# Mutational analysis of a minibinder against Entotheonella phosphohistidine phosphatase

The target was the phosphohistidine phosphatase of Entotheonella: MELFLMRHGIAAKPQFYDSDRQRPLTDQGAQQHDRVIRILAPLIEPLDHLLTSPYTRARQTAEITAAALSCANPVEETDCLADDCSVDTVLHLLQQYPPSAHVLCVGHEPHMSHLSAVFLDGKGRSVISFQPGSVVSLAFRGHPQAGQGALRFFLQPAEVLLLAGQ

The starting binder was an 87-residue minibinder: SRSPLENREARFFLALLAALRRRFSNVTVSRAPSPLSPSPLDPDGSAARVDISFTDRRGRPRTLTVYFTLTREEFDEVVREAREAAR

Here is the predicted structure of the unmutated complex.
């Protein structure tokens, strides 16, 4: 499986929303993500499945991504990406997809860093932090398993935007 | 097709280095083993931390850190081609 773990884009300030679940991307955050993902497209597409946290900021990030990339299926929401779900819960979710599939997951920090660390070395100790819109690419010989992920890349919007002349 | 640069990550890294060399001076690249822990599928240590150092347009030293999986051959080819592209 080719697995991509992505943190949602730049979100609105939390003090303006009674529910954190409803906190959206800023207009600038959405625009930045559209630019970033179009530059990253050759590294990521084609996708078979795009999974997202149902939180507004993650769902919006996923929809912008789906509009910019070739993806075979519609965006799918899952609560497994909304909270700090256990690695075993995420593994069971991913087993529902073909082991040869290209799957992108949109979620939150610190969940994305934690999953990345477990897939890379079998431990939950993260050595990277995702900026909003950062993506890690992990290759597995079959379905994802702890300690079995081969790192392809980890890229943050700051580096990607240098290609856009920013 | 060319063997070392058929890798999508290598081509992206080449584009990044070429962009930095066009915009900034004193661009240097160093490679170290990735602190992201080696995968059991990476016995050759292809997972790399790449530090790109340059002088910005205000004369200040800057360092950019990126993480790619590249063979040593792919890394050396990218660095060589990026230098040639800047000339």
């Amino acid at each position: 499986m080719e697995l991509f773990l992505m943190r949602h884009g730049i979100a609105a300030k939390p003090q303006f929303y009674d529910s954190d679940r409803q906190r959206p991307l800023t207009d600038q955050g959405a625009q930045q993500h559209d630019r970033v993902i179009r530059i990253l497209a050759p590294l990521i597409e084609p996708l078979d499945h795009l999974l997202t946290s149902p939180y507004t900021r993650a769902r919006q990030t996923a929809e912008i991504t789906a509009a910019a990339l070739s993806c075979a299926n519609p965006v799918e929401e899952t609560d497994c990406l909304a909270d700090d779900c256990s690695v075993d819960t995420v593994l069971h979710l991913l087993q529902q997809y073909p082991p040869s599939a290209h799957v992108l997951c949109v979620g939150h920090e610190p969940h994305m860093s934690h999953l990345s660390a477990v897939f890379l070395d079998g431990k939950g100790r993260s050595v990277i932090s995702f900026q909003p819109g950062s993506v890690v690419s992990l290759a597995f010989r079959g379905h994802p398993q702890a300690g079995q992920g081969a790192l392809r890349f980890f890229l943050q919007p700051a580096e990607v935007l240098l290609l856009a002349g920013q | 097709s060319r063997s070392p640069l058929e890798n999508r990550e290598a081509r992206f890294f080449l584009a990044l280095l070429a962009a930095l060399r066009r915009r900034f001076s004193n661009v240097t690249v160093s490679r170290a083993p990735s602190p992201l822990s080696p995968s059991p599928l990476d016995p050759d240590g292809s997972a790399a931390r790449v530090d790109i150092s340059f002088t910005d347009r205000r004369g200040r030293p800057r360092t950019l850190t990126v993480y790619f999986t590249l063979t040593r051959e792919e890394f050396d080819e990218v660095v060589r081609e990026a230098r040639e592209a800047a000339r």

The site combined a hydrophobic surface, including target I39, L43, L155, L162 and L163, with an accessible strand around target R152 and F154. The binder laid its first helix on that surface and paired its third strand with the target strand, while a loop reached toward target I128 and G149. All structures and binding effects described here, however plausible, were predicted rather than measured. Each design was made from, and compared with, the best one so far, termed the parent.

## P35D and F68D

With P35D and F68D in place, predicted binding fell sharply. In the parent, F68 on the binder's third strand had rested against target F153 and L155, whereas loop residue P35 had only grazed target V127. The mutant could not be placed reliably on the target. Burying a carboxylate among hydrophobic side chains was a likely cause, although the mutations were not separated. Both were discarded.

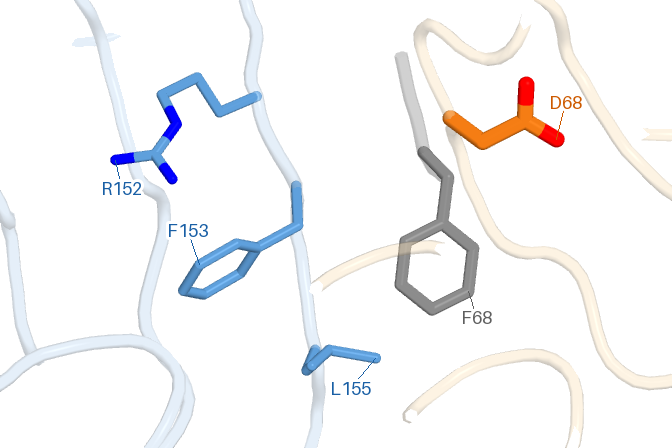
F68D, with the old side chain in gray, the new one in orange, and target R152, F153 and L155 in blue. The close-ups each come from a single predicted structure, whose polar contacts are dashed; the text counts only contacts that most of the models share.

## T69S

Our calculations indicated that T69S favored complex formation. Just beyond the binder's third strand, serine preserved threonine's backbone pairing and packing with target R152 but lost its hydrogen bond to the target L151 backbone. Binder L41 also left target A150. These losses did not explain the gain. The design became the parent.

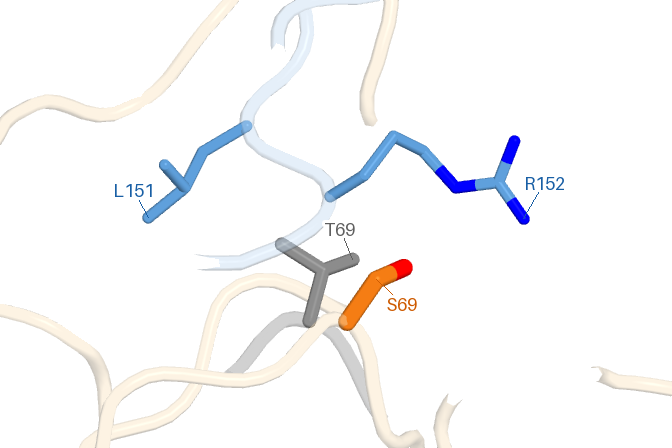
T69S beside target L151 and R152.

## R8D and F68A

Following R8D and F68A, the binder was expected to hold the target less tightly. R8, in the binder's first helix, had formed a salt bridge with target E2 and both packed against and hydrogen-bonded to target L43; aspartate merely brushed target P42 and L43. Alanine at binder position 68 gave up the ring's packing with target F153 and L155. Either loss could have mattered, and neither mutation was kept.

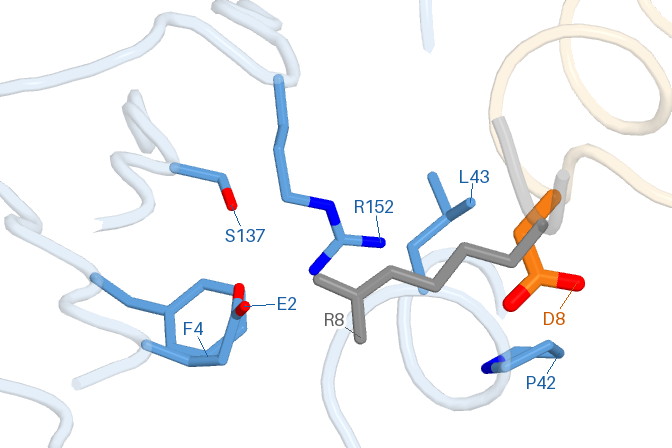
R8D with target E2, P42, L43 and R152.

## R8H

Set against the parent, R8H was about equivalent in predicted affinity. Histidine lost the salt bridge to target E2 and moved its packing and hydrogen bond from target L43 to P42. It also removed a positive charge near target R152, so the losses and gains may have balanced. The parent was retained.

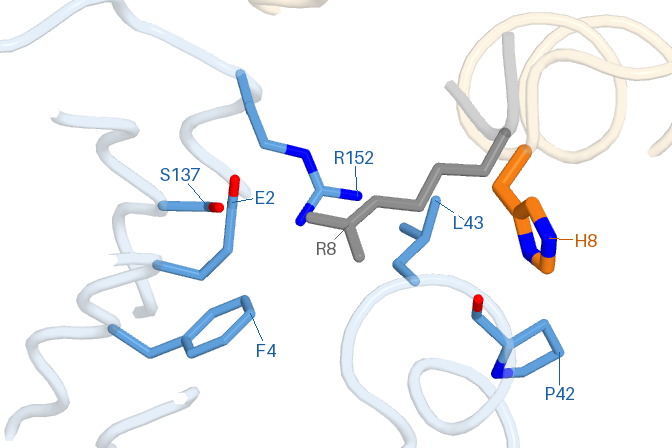
R8H with target E2, P42, L43 and R152.

## L20R and Y67L

The design carrying L20R and Y67L was flagged for lower predicted affinity. In the binder helix, R20 kept leucine's contact with target L162, added a hydrogen bond to its backbone and reached target L163. On the third strand, binder L67 maintained pairing and packing with target F154 and also met target L151. Binder F12, however, lost target L163. That loss, the missing aromatic ring or the new charge beside leucines may have outweighed the added contacts. The pair was dropped.

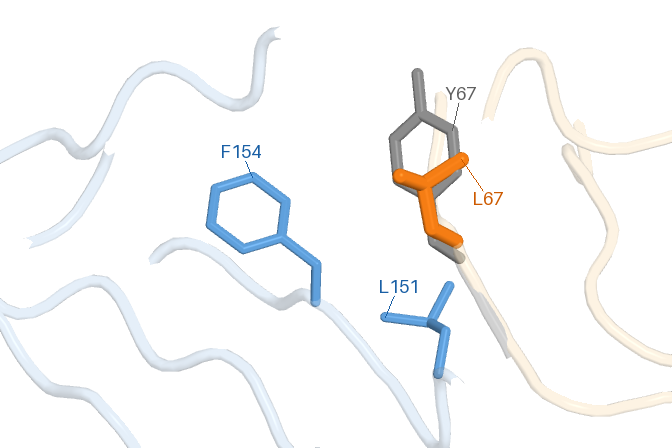
Y67L beside target L151 and F154.

## E9D and Y67S

The computed verdict on E9D and Y67S was reduced binding. In the binder helix, the shorter D9 retained the salt bridge to target R152 but no longer reached target F153. Binder S67 kept the backbone hydrogen bond to target F154 without tyrosine's packing. Since these polar links survived, lost side-chain packing was a plausible cause. Neither mutation was carried forward.

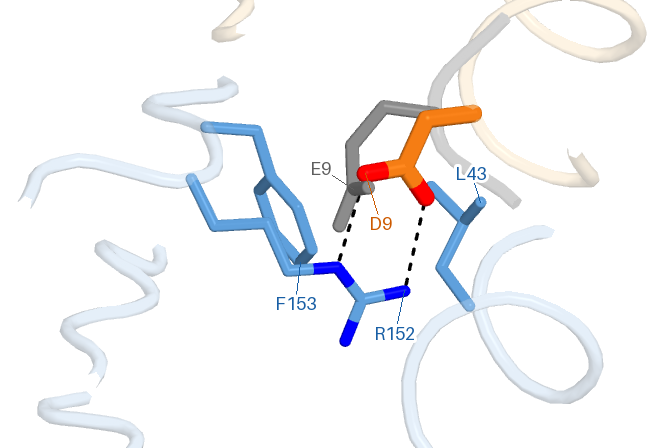
E9D with target L43, R152 and F153.

## S37A and P40G

With S37A and P40G in place, modelled binding stayed roughly level. Neither binder loop position made persistent contact with the target before or after mutation, which may explain why losing a hydroxyl and a rigid proline mattered little. The parent stood.

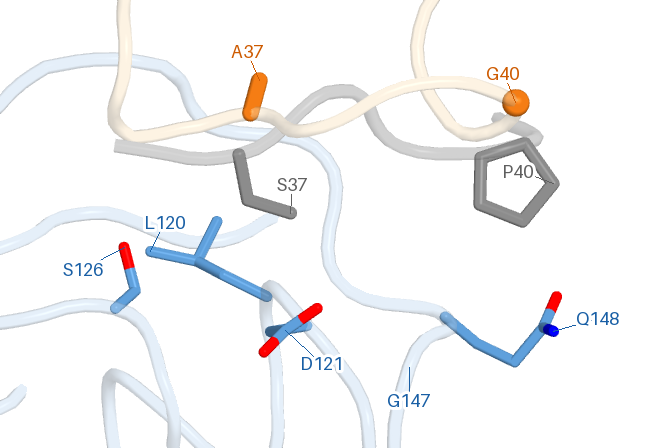
S37A and P40G with target D121, S126, G147 and Q148.

## R49Q and F54Y

Our calculations indicated that R49Q and F54Y together promoted association. Both lay on the binder's second strand, and neither the old nor the new residues engaged the target consistently. Elsewhere, binder R8 exchanged its contacts with target L43 for a hydrogen bond to the target E45 backbone. The contacts offered no clear explanation, but both mutations entered the parent.

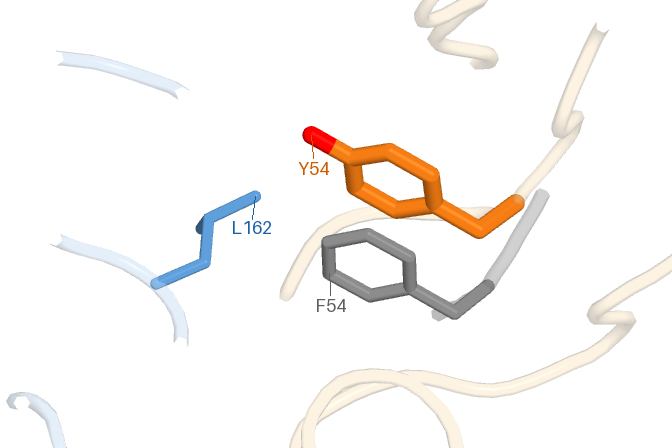
F54Y with target L162.

## F12L and A19E

Following F12L and A19E, the binder was predicted to bind far less tightly. From the binder helix, F12 had spanned target I39, L40, L43, L155 and L163; leucine reached only L43 and L163. Farther along, binder A19 had nestled against target L163, whereas glutamate only skimmed target L162. A smaller anchor and a charge beside a nonpolar surface could each have contributed. Both were rejected.

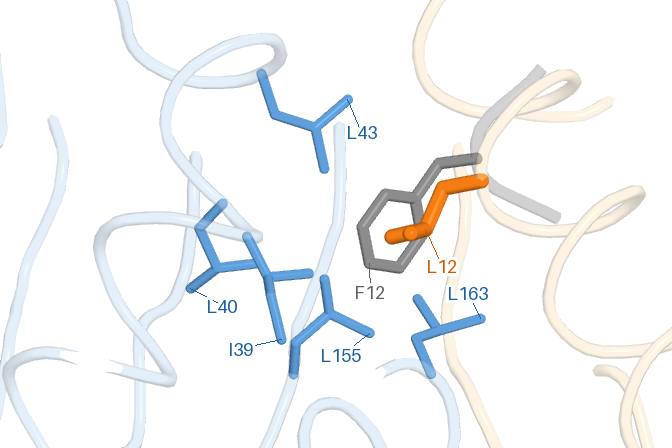
F12L among target I39, L40, L43, L155 and L163.

## S69T

Relative to the parent, the reversion S69T gave weaker predicted binding. Threonine restored the hydrogen bond to the target L151 backbone and kept the contacts with target R152, while binder A19 lost target L163. Serine had thus been preferred in both backgrounds, perhaps because threonine's branched side chain carried a conformational cost that the hydrogen bond did not repay. Serine was kept.

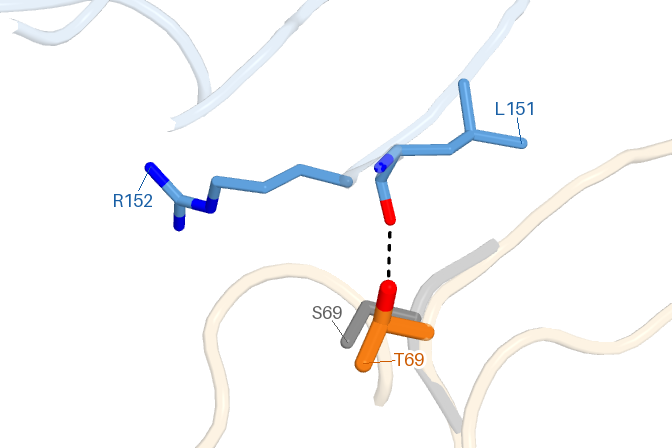
S69T beside target L151 and R152.

## F68A

F68A alone registered a drop in computed affinity. The ring had lain against target F153 and L155, but the methyl group scarcely reached target R152 and F153. Binder F12 also lost target I39, as it had when F68A accompanied R8D. This design isolated the value of the phenylalanine and suggested that it also helped seat the helix. The parent was unchanged.

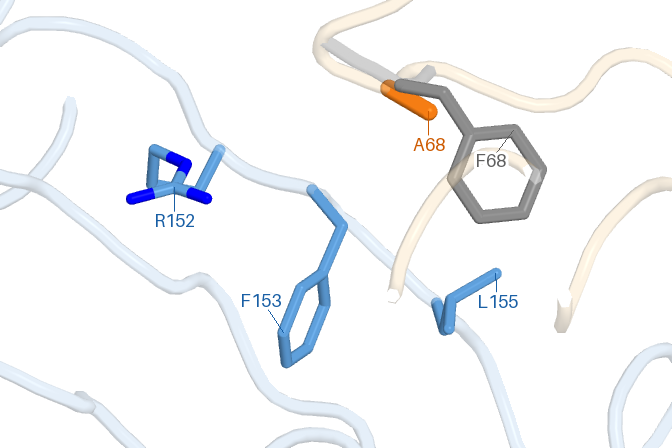
F68A with target R152, F153 and L155.

## L16A and L64R

For L16A and L64R, the verdict was improved predicted binding. In the binder helix, A16 kept contact with target L163 but released L162. On the third strand, binder position 64 moved from target E159 to L162, which binder F24 now touched as well. Shortening the helix side chain may have made room for this rearrangement, and arginine may have suited the nearby acidic target E159. The pair was adopted, even though binder F12 lost target L40 and L155.

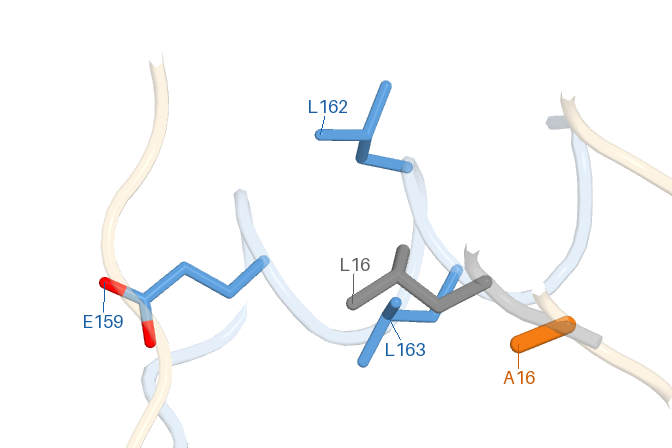
L16A with target E159, L162 and L163.

## P38T and D42Q

With P38T and D42Q in the binder loop, predicted binding remained about the same. Position 38 had no lasting target contact in either form. Unlike aspartate, binder Q42 leaned on target A150 and hydrogen-bonded to the target L151 backbone, yet the pair brought no net benefit and was set aside.

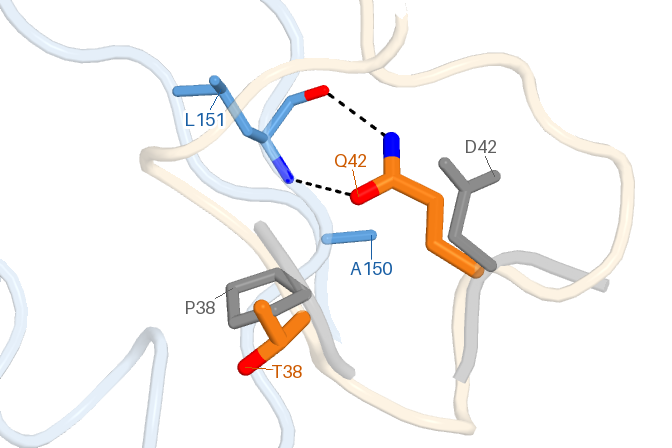
D42Q and P38T with target A150 and L151.

## T65Y and F68R

Our calculations indicated that T65Y and F68R strongly disfavored complex formation. On the parent's third strand, T65 had made only glancing contact with target E159, while F68 had sat against target L155 and L163. No dependable complex emerged for the mutant. As with aspartate, a charge at position 68 probably suited the hydrophobic surroundings poorly, although the bulkier Y65 could not be excluded as a cause. Both were discarded.

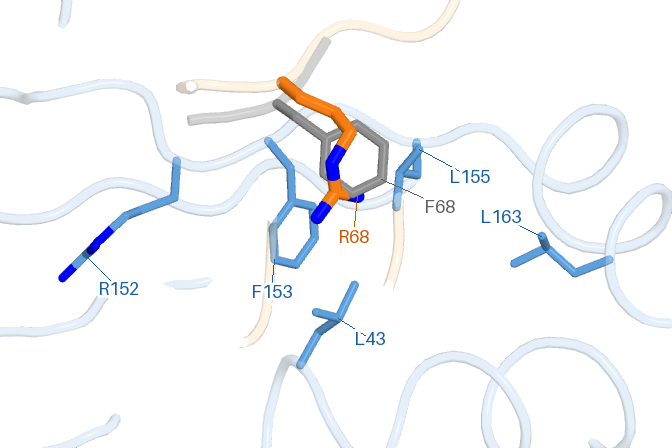
F68R among target L43, R152, F153, L155 and L163.

## E9N

Following E9N, the binder was expected to bind about as tightly as the parent. Asparagine replaced the salt bridge to target R152 with a hydrogen bond to that residue's backbone and gave up contact with target L43. A negative charge therefore seemed dispensable at this helix position. The parent kept glutamate.

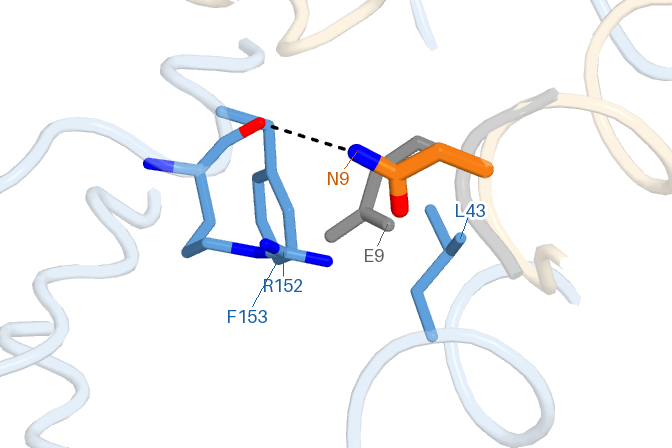
E9N with target L43, R152 and F153.

## F12Y and Y54E

Compared with the parent, the design bearing F12Y and Y54E was far weaker in predicted binding. Binder F12 had contacted target I39, L43 and L163, and binder Y54 had by this stage settled against target L162. The mutant's position on the target was too uncertain to assign contacts. Both mutations brought more polar groups toward nonpolar surfaces, so either could have incurred a desolvation cost. Neither was retained.

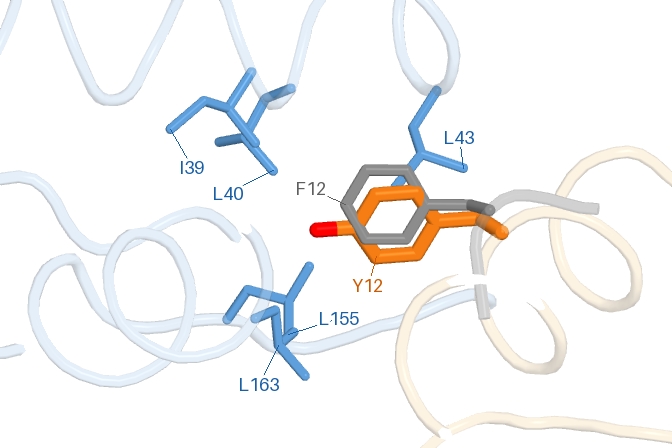
F12Y among target I39, L40, L43, L155 and L163.

## R23A and D42Q

R23A with D42Q registered a rise in predicted affinity. At the end of the binder helix, alanine stayed against target G165 but lost arginine's hydrogen bond to its backbone, which binder R57 now supplied. Binder Q42 again engaged target A150 and L151, binder S39 hydrogen-bonded to the target G149 backbone, and binder A19 met target A164. Since D42Q had been neutral alongside P38T, R23A or the combination may have been responsible, but neither mutation was tested alone. Both were kept.

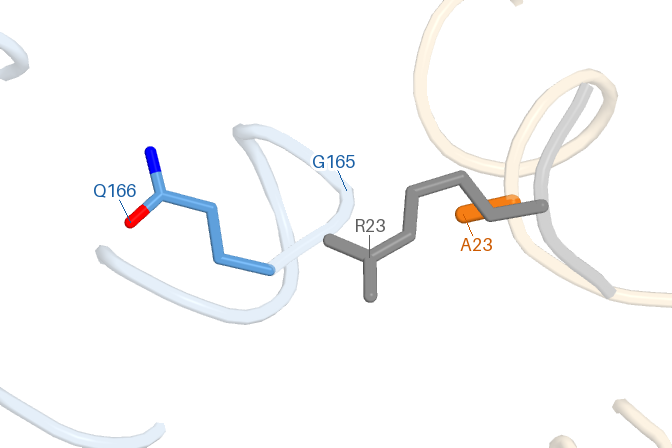
R23A beside target G165 and Q166.

## The resulting binder and the preferences of the target

The best design combined L16A, R23A, D42Q, R49Q, F54Y, L64R and T69S. Its interface was modelled with confidence, and its predicted binding was far better than that of the starting binder.

Its sequence was: SRSPLENREARFFLAALAALRRAFSNVTVSRAPSPLSPSPLQPDGSAAQVDISYTDRRGRPRTRTVYFSLTREEFDEVVREAREAAR

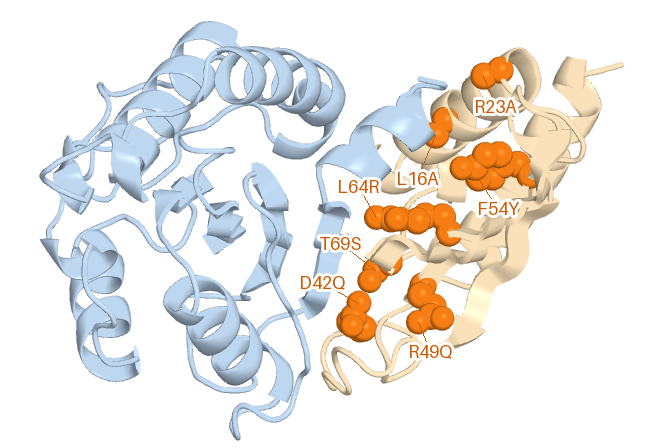
The whole final complex, with the target in pale blue, the binder in pale orange and side chains that differ from the start as orange spheres.

The predictions favored a hydrophobic core built on binder F12, facing target I39, L43 and L163, and binder F68, facing target L43, F153 and L155. The evidence was most direct for F68, since F12 was only mutated in pairs. Alongside this core, they favored backbone pairing from binder positions 67 and 69 to target F154 and R152, with serine over threonine at 69 and, less certainly, an aromatic ring at 67.

Near the target's C-terminus, the preferred binder had small side chains at 16, 19 and 23, with L20, F24 and Y54 gathered around target L162. Binder R64 joined them and, in the final model, formed a salt bridge with target E159. Binder Q42 supplied a neutral polar contact to the target strand. Binder positions 8 and 9 tolerated histidine and asparagine, respectively, in place of their salt bridges, and the changes tried at 37, 38 and 40 occurred in designs with little predicted effect.

The calculations argued against shrinking or charging binder position 68 and, on the evidence of paired mutations, against a smaller or more polar residue at 12 or charges at 19, 20 and 54. Overall, they favored preserving hydrophobic fit and strand pairing over simply adding hydrogen bonds.